Client: The target is a PAS domain-containing protein from Micrococcaceae. No laboratory measurement lies behind anything said here: structures and binding outcomes alike are computed predictions.
Target sequence: MMESHETALAELARHLKPVFEQSPDGVYLWLDEKHKVCNEQLATMFGYDVGEWQAVDDFAATFIAEESRSLYVWHYQHEVAELRYPVSFRFRGKRKDGSTFDAETDMIPLTYAGHVVAYHFVRQLGT
Starting binder sequence: MNIEKLSIEELIKLIEEKKEELKKIPFSKSEERGYEQFEKQFNFVKDAVENGDDLSPEIKKVMLQLILYAFIRLIKRHQ

Client: Trial 1 takes the starting design as the template, meaning the best design so far. It has phenylalanine in place of Met63 and glutamine in place of Arg77, both in the binder's third helix. Would this variant bind the target weaker than the template, or stronger?

Consultant: Weaker, most likely, and by a large predicted margin, so the template stays. Met63 touches the target's Leu16; phenylalanine keeps that and adds His15. Arg77 rests on the target's Pro24 and forms a salt bridge with Asp25, while glutamine has only a marginal contact with Arg123. The loss of charge at 77 may contribute, but binder Glu4 also loses contacts with Pro109, Leu110 and Thr111, and the two changes can't be separated.

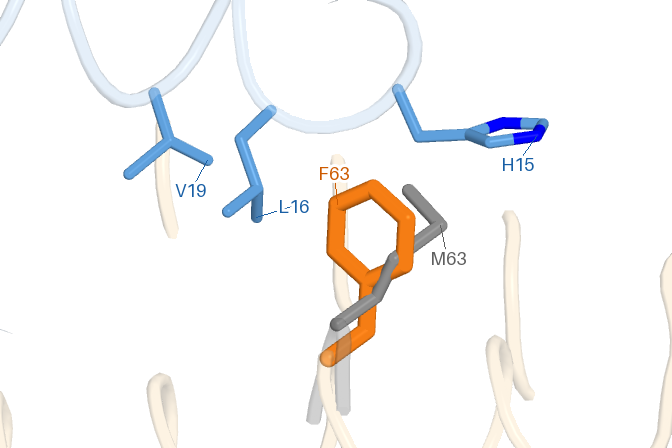
Phenylalanine (orange) in place of the binder's Met63 (gray), with the target's His15, Leu16 and Val19 in blue. Throughout, dashed lines are the polar contacts of just the one model drawn; only those that persist from model to model count as bonds in the text.

Client: Trial 2 has lysine in place of Val62 and glutamate in place of Arg73, again in the third helix. Does this pair reduce the binder's affinity for the target?

Consultant: Yes, predicted affinity seems to decrease, and sharply. The template is unchanged. Val62 sits against the target's Leu16 and Leu110. Arg73 forms salt bridges with Asp25, Glu104 and Asp106, and touches Phe121. In the variant the whole binder settles differently: Lys62 pairs with Asp25, and Glu73 lies against Pro18. A likely reason is charge, since glutamate would be repelled by the acids that arginine attracts, though lysine at a greasy position may matter too.

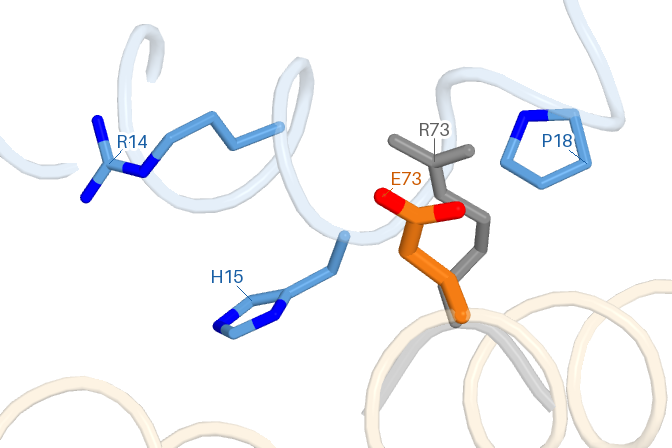
Glutamate in place of the binder's Arg73, the old binder laid onto the new pose, with the target's Arg14, His15 and Pro18.

Client: Trial 3 has leucine in place of Phe38, in the second helix, and glutamate in place of Lys76, in the third. Hypothetically, would that make this binder better or worse at binding the target?

Consultant: Worse, by a large predicted margin; the template holds. Phe38 touches the target's Val19 and Ser23, and leucine keeps only Val19. Lys76 hydrogen-bonds to Ser88 and forms salt bridges with Glu104 and Asp106, whereas glutamate makes no lasting contact. Putting a negative charge beside two acids probably hurts, but the smaller side chain at 38 arrives in the same variant.

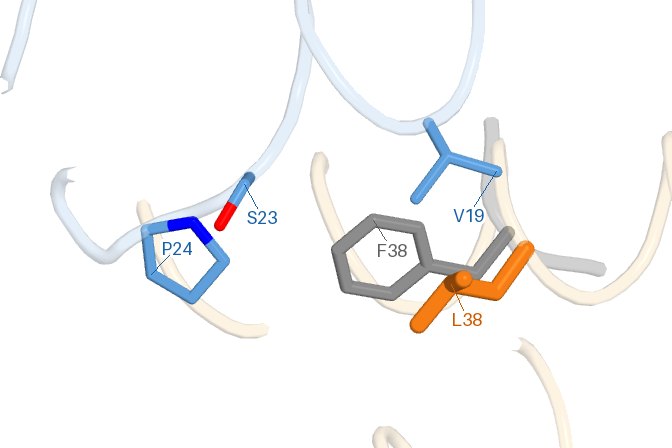
Leucine in place of the binder's Phe38, with the target's Val19, Ser23 and Pro24.

Client: Trial 4 has glutamine in place of Glu4, in the loop near the binder's start, and asparagine in place of Arg77. Is the pair an upgrade?

Consultant: No, a predicted downgrade, so the template remains the starting design. Glu4 forms a salt bridge with the target's Arg84, hydrogen-bonds to Thr111, and touches Pro109 and Leu110. Glutamine keeps Pro109 and hydrogen-bonds to its backbone, but loses the rest. Asparagine at 77 gives up the Asp25 salt bridge and the Pro24 contact. Both changes remove a charge that has a partner, which may be why the prediction falls.

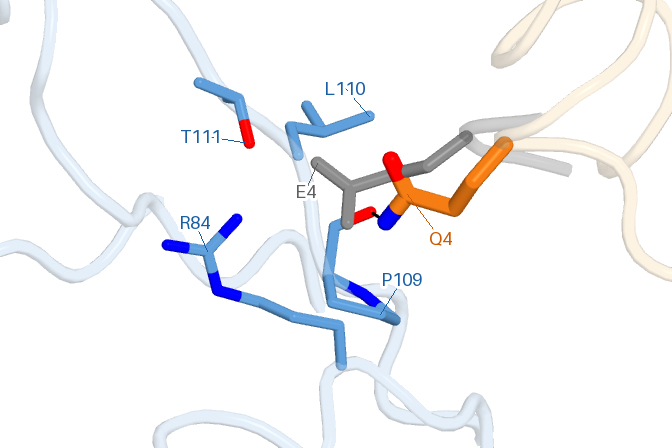
Glutamine in place of the binder's Glu4, with the target's Arg84, Pro109, Leu110 and Thr111.

Client: Trial 5 has lysine in place of Arg33, in the second helix, and valine in place of Leu66, in the third. Is it true that these changes would leave binding to the target unaffected?

Consultant: No, binding is predicted to rise, and this variant becomes the template. Position 33 has only a slight contact with the target's Gln22 before and after. Leu66 lies against Leu16, Val19, Phe20, Tyr119 and Phe121; valine keeps all but Phe121, along with the backbone hydrogen bond to Tyr119. Nearby, Val62 trades Leu16 for Leu12. The contacts don't explain the gain, and neither change can claim it alone.

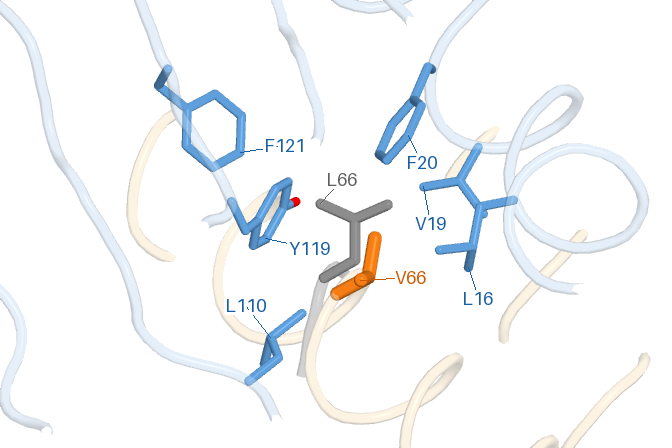
Valine in place of the binder's Leu66, with the target's Leu16, Val19, Phe20, Leu110, Tyr119 and Phe121.

Client: Trial 6 has isoleucine in place of Ser30, in the second helix, and tyrosine in place of Arg77, near the end of the third. Tighter, looser, or the same?

Consultant: Tighter, by prediction, so this variant is carried forward as the new template. Ser30 only grazes the target's Gln22 and Pro24, while isoleucine rests firmly on Pro24. Arg77 has its salt bridge with Asp25 but also sits near Arg123, a like charge. Tyrosine gives up the bridge and lies against Arg123 instead. More greasy and aromatic contact is a plausible reason, shared between the two changes.

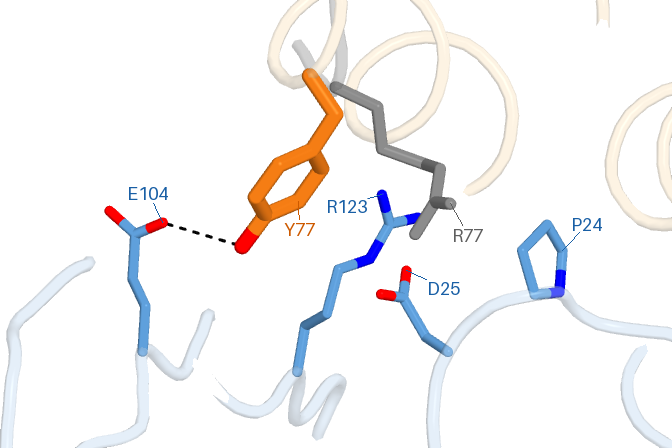
Tyrosine in place of the binder's Arg77, with the target's Pro24, Asp25, Glu104 and Arg123.

Client: Trial 7 has methionine in place of Gln41, in the second helix, and arginine in place of Lys76. Is the variant expected to bind weaker than the template, or stronger?

Consultant: Weaker, most likely; the template stands. Gln41 touches the target's Pro18 and Val19, and methionine exchanges Pro18 for Leu16. Arginine keeps the positive charge at 76 and the salt bridge with Asp106, but loses Glu104 and the hydrogen bond to Ser88. Those lost polar contacts may count against it, so charge alone doesn't seem to replace lysine here.

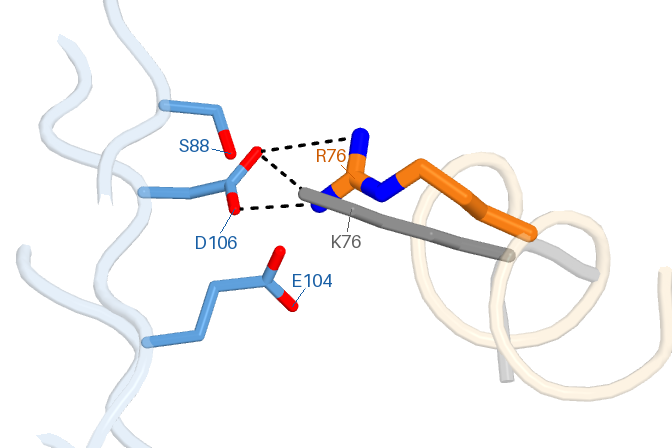
Arginine in place of the binder's Lys76, with the target's Ser88, Glu104 and Asp106.

Client: Trial 8 has leucine in place of Phe38 once more, now with tryptophan in place of Leu55, in the loop before the third helix. Does this reduce affinity for the target?

Consultant: Yes, predicted affinity seems to decrease, and the template is kept. Leucine at 38 again holds the target's Val19 and loses Ser23. Position 55 touches His15 with either side chain, so the much larger tryptophan gains no new partner. The smaller side chain at 38 may leave that spot less well filled, though the tryptophan could be to blame as well.

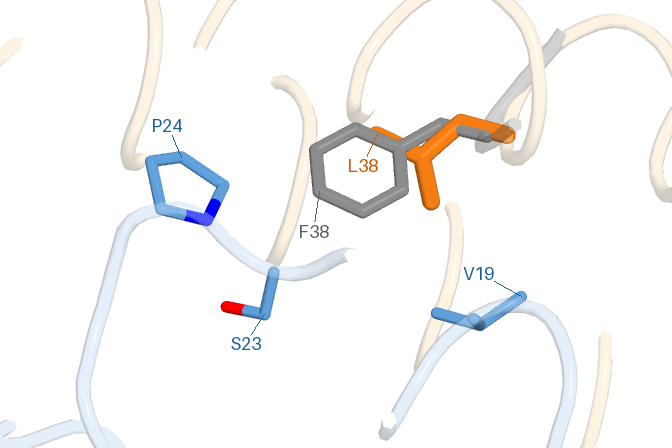
Leucine in place of the binder's Phe38 in the later template, with the target's Val19, Ser23 and Pro24.

Client: Trial 9 has methionine in place of Gln41 and leucine in place of Ile59, the latter early in the third helix. Would that make the binder better or worse?

Consultant: Worse, by prediction, with no change of template. Methionine again swaps the target's Pro18 for Leu16. Leucine touches His15 and Tyr112 just as isoleucine does. Elsewhere, Val62 loses Leu16 and Ile67 loses Val19, while Val62 gains Tyr112. The direct contacts at 59 offer no explanation for the drop.

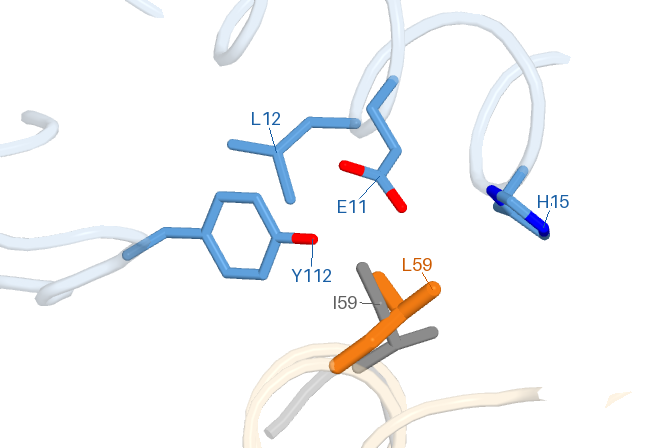
Leucine in place of the binder's Ile59, with the target's Glu11, Leu12, His15 and Tyr112.

Client: Trial 10 has glutamine in place of Glu4, with leucine in place of Ile59. Is it an upgrade?

Consultant: No, a predicted downgrade; the template is not replaced. Glutamine still hydrogen-bonds to the target's Thr111 and adds a bond to the backbone of Pro109, but the salt bridge with Arg84 is gone. Leu59 keeps both of its partners. Losing the charge that pairs with Arg84 is a reasonable suspect, as in Trial 4, though never tested alone.

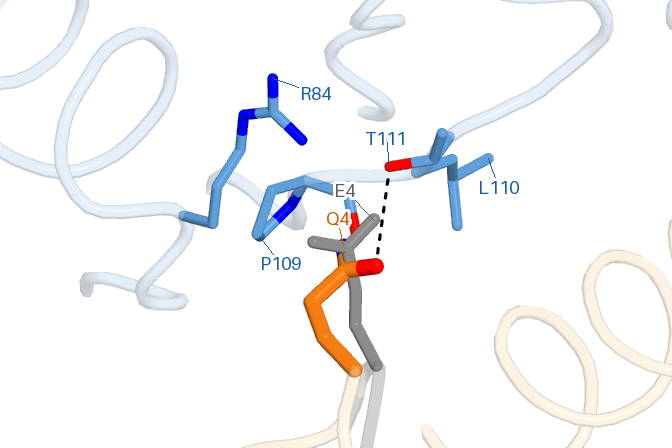
Glutamine in place of the binder's Glu4 in the later template, with the target's Arg84, Pro109, Leu110 and Thr111.

Client: Trial 11 has leucine in place of Ile59 and arginine in place of Lys76. Is it true that binding would be unaffected?

Consultant: No, binding is predicted to drop, and the template stays put. Arginine again keeps only the target's Asp106, losing Glu104 and Ser88, which may weaken the polar end of the interface. Leu59 touches the same residues as before. Val62 and Ile67 once more lose Leu16 and Val19, as they do in Trials 9 and 10.

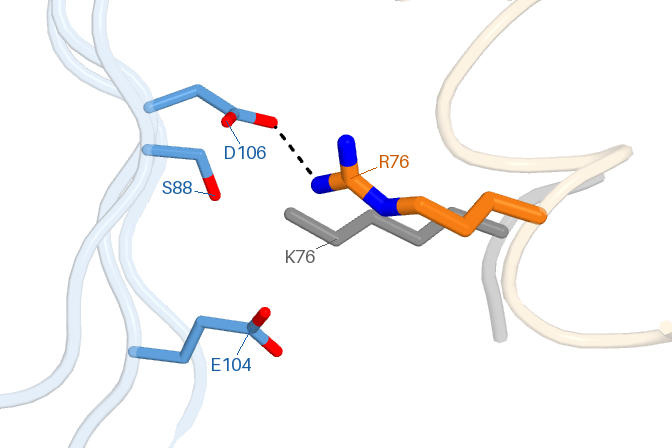
Arginine in place of the binder's Lys76, alongside leucine at 59, with the target's Ser88, Glu104 and Asp106.

Client: Trial 12 has phenylalanine in place of Ile67 and valine in place of Tyr69, both in the third helix. Tighter, looser, or the same?

Consultant: Looser, by a large predicted margin, so the template is unchanged. Phenylalanine at 67 still touches the target's Val19. Tyr69 spans Pro86, Ile108 and Phe121, and the smaller valine no longer reaches Pro86. Ile30 and Glu31 also come away from Pro24. Lost aromatic surface at 69 may be part of the reason, but the added bulk at 67 can't be ruled out.

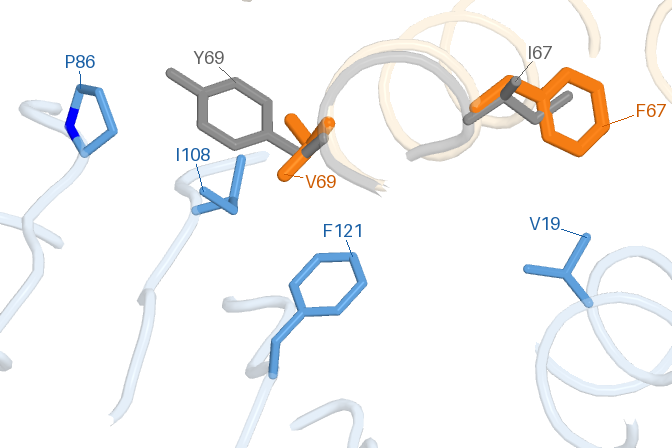
Valine in place of the binder's Tyr69 and phenylalanine in place of Ile67, with the target's Val19, Pro86, Ile108 and Phe121.

Client: Trial 13 has asparagine in place of Gln41 and lysine in place of Glu58, at the start of the third helix. Weaker than the template, or stronger?

Consultant: Weaker, most likely, and by a wide predicted margin; the template remains. Glu58 touches the target's Tyr112 and hydrogen-bonds to the backbone of Ala113, while Gln41 touches Pro18 and Val19. For the variant, the modelling gives no placement reliable enough to read new contacts from. Reversing the charge at 58 may be harmful, but that is a guess, and asparagine's shorter side chain could also matter.

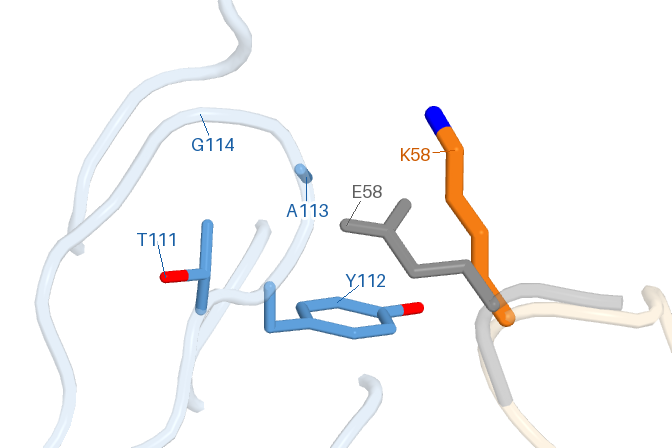
Lysine in place of the binder's Glu58, with the target's Thr111, Tyr112, Ala113 and Gly114.

Client: Trial 14 has tyrosine in place of Met63 and methionine in place of Ala70, both in the third helix. Does this reduce affinity?

Consultant: Yes, predicted affinity seems to decrease greatly, and the template is retained. Met63 touches the target's His15; tyrosine adds Leu16, Val19 and a hydrogen bond to the backbone of His15. Ala70 only skims Phe121, whereas methionine presses on Phe121 and Val19. Yet Ile30 and Glu31 lose Pro24, and Phe38 loses Val19. The extra bulk may push the second helix's contacts away, so more local contact doesn't mean a better design.

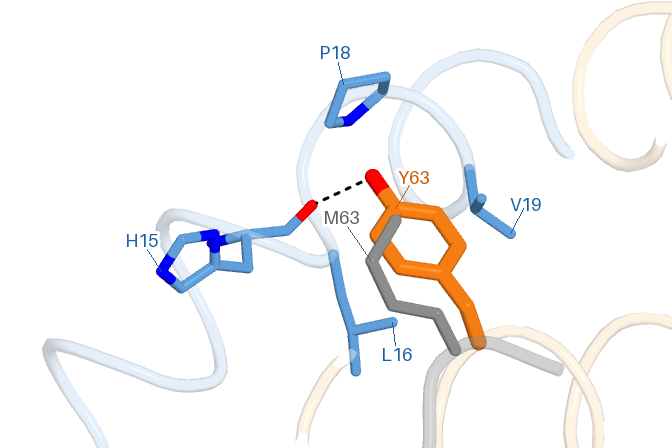
Tyrosine in place of the binder's Met63, with the target's His15, Leu16, Pro18 and Val19.

Client: Trial 15 has phenylalanine in place of Ala70 and histidine in place of Lys76. Better or worse?

Consultant: Worse, again by a large predicted margin, and the template carries on. Phenylalanine gains the target's Pro24 and Phe121. Histidine, however, holds none of lysine's partners: Ser88, Glu104 and Asp106 are all released. Histidine is smaller and often uncharged, which may explain that loss, while bulk at 70 may add its own cost.

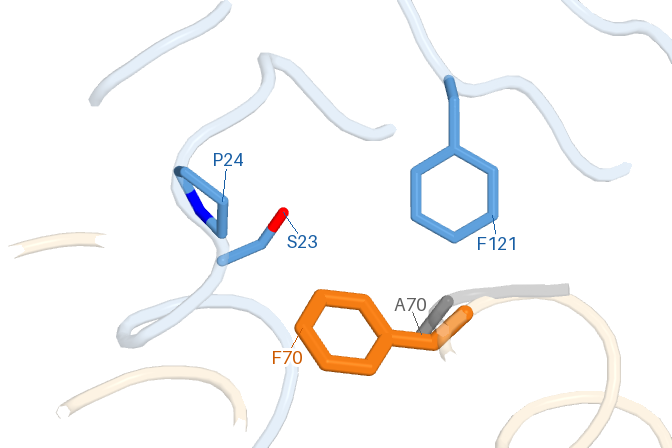
Phenylalanine in place of the binder's Ala70, with the target's Ser23, Pro24 and Phe121.

Client: Trial 16 has leucine in place of Glu31, in the second helix, and phenylalanine in place of Arg73, in the third. Is this an upgrade?

Consultant: No, a predicted downgrade, so the template survives. Leucine touches the target's Pro24 just as glutamate does. Phenylalanine keeps Asp106 and Phe121 and gains Ile108, but can't form arginine's salt bridges with Asp25 and Asp106. Lys76 loses its salt bridges as well, although Tyr77 gains a hydrogen bond to Asp106. An uncharged ring probably suits this acidic patch less well than arginine.

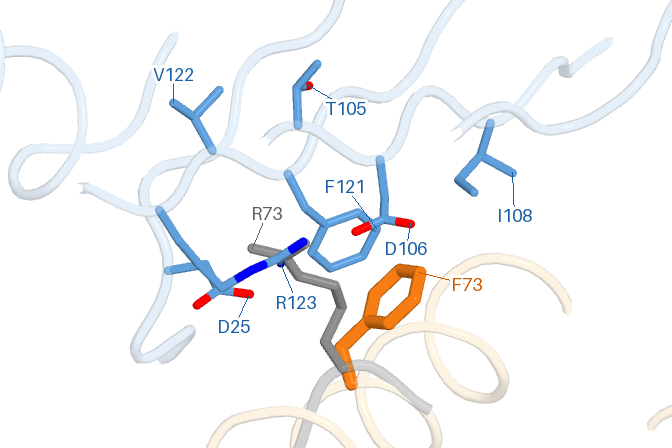
Phenylalanine in place of the binder's Arg73, with the target's Asp25, Thr105, Asp106, Ile108, Phe121, Val122 and Arg123.

Client: Which design is the best overall?

Consultant: The template from Trial 6, predicted to bind better than the starting design. It carries Ile30, Lys33, Val66 and Tyr77.
Best design sequence: MNIEKLSIEELIKLIEEKKEELKKIPFSKIEEKGYEQFEKQFNFVKDAVENGDDLSPEIKKVMLQVILYAFIRLIKYHQ

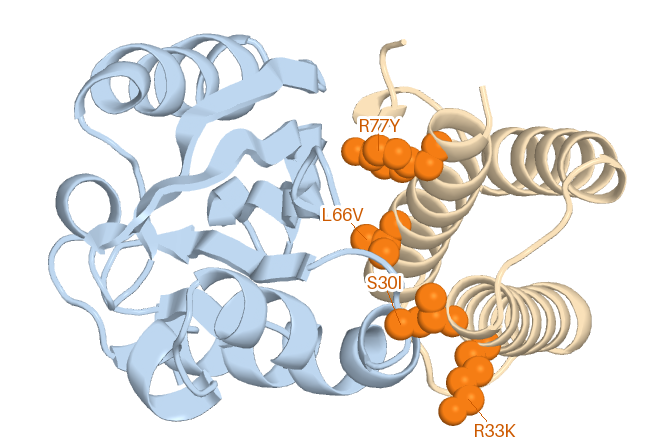
The whole final complex, target pale blue and binder pale orange, with the side chains that differ from the start as orange spheres.

Client: What does this target want from a binder?

Consultant: The predictions favor a third helix with a greasy face and a charged end. Ile59, Val62, Met63, Val66 and Ile67 cover the target's His15, Leu16, Val19 and Tyr112, and Tyr69 reaches Pro86, Ile108 and Phe121. Modest side chains look safest here: every variant with an aromatic at 63 or a larger residue at 70 falls far behind, and leucine at 59 is in three losing pairs, for no visible reason.

Toward the helix's end, the target's Asp25, Glu104 and Asp106 call for positive charge: arginine at 73 and, specifically, lysine at 76, where arginine, histidine and glutamate all appear in weaker variants. Position 77 is different, since tyrosine against Arg123 appears in a winning pair.

From the second helix, the predictions favor Phe38 and Gln41 near Val19, with Ile30 on Pro24. In the opening loop, keep a negative charge at Glu4 for Arg84; Glu58 also seems worth keeping. Avoid acids facing the acidic patch, and don't count added contacts as proof of improvement. Nearly all these lessons rest on paired changes, so each one is a lead to test singly.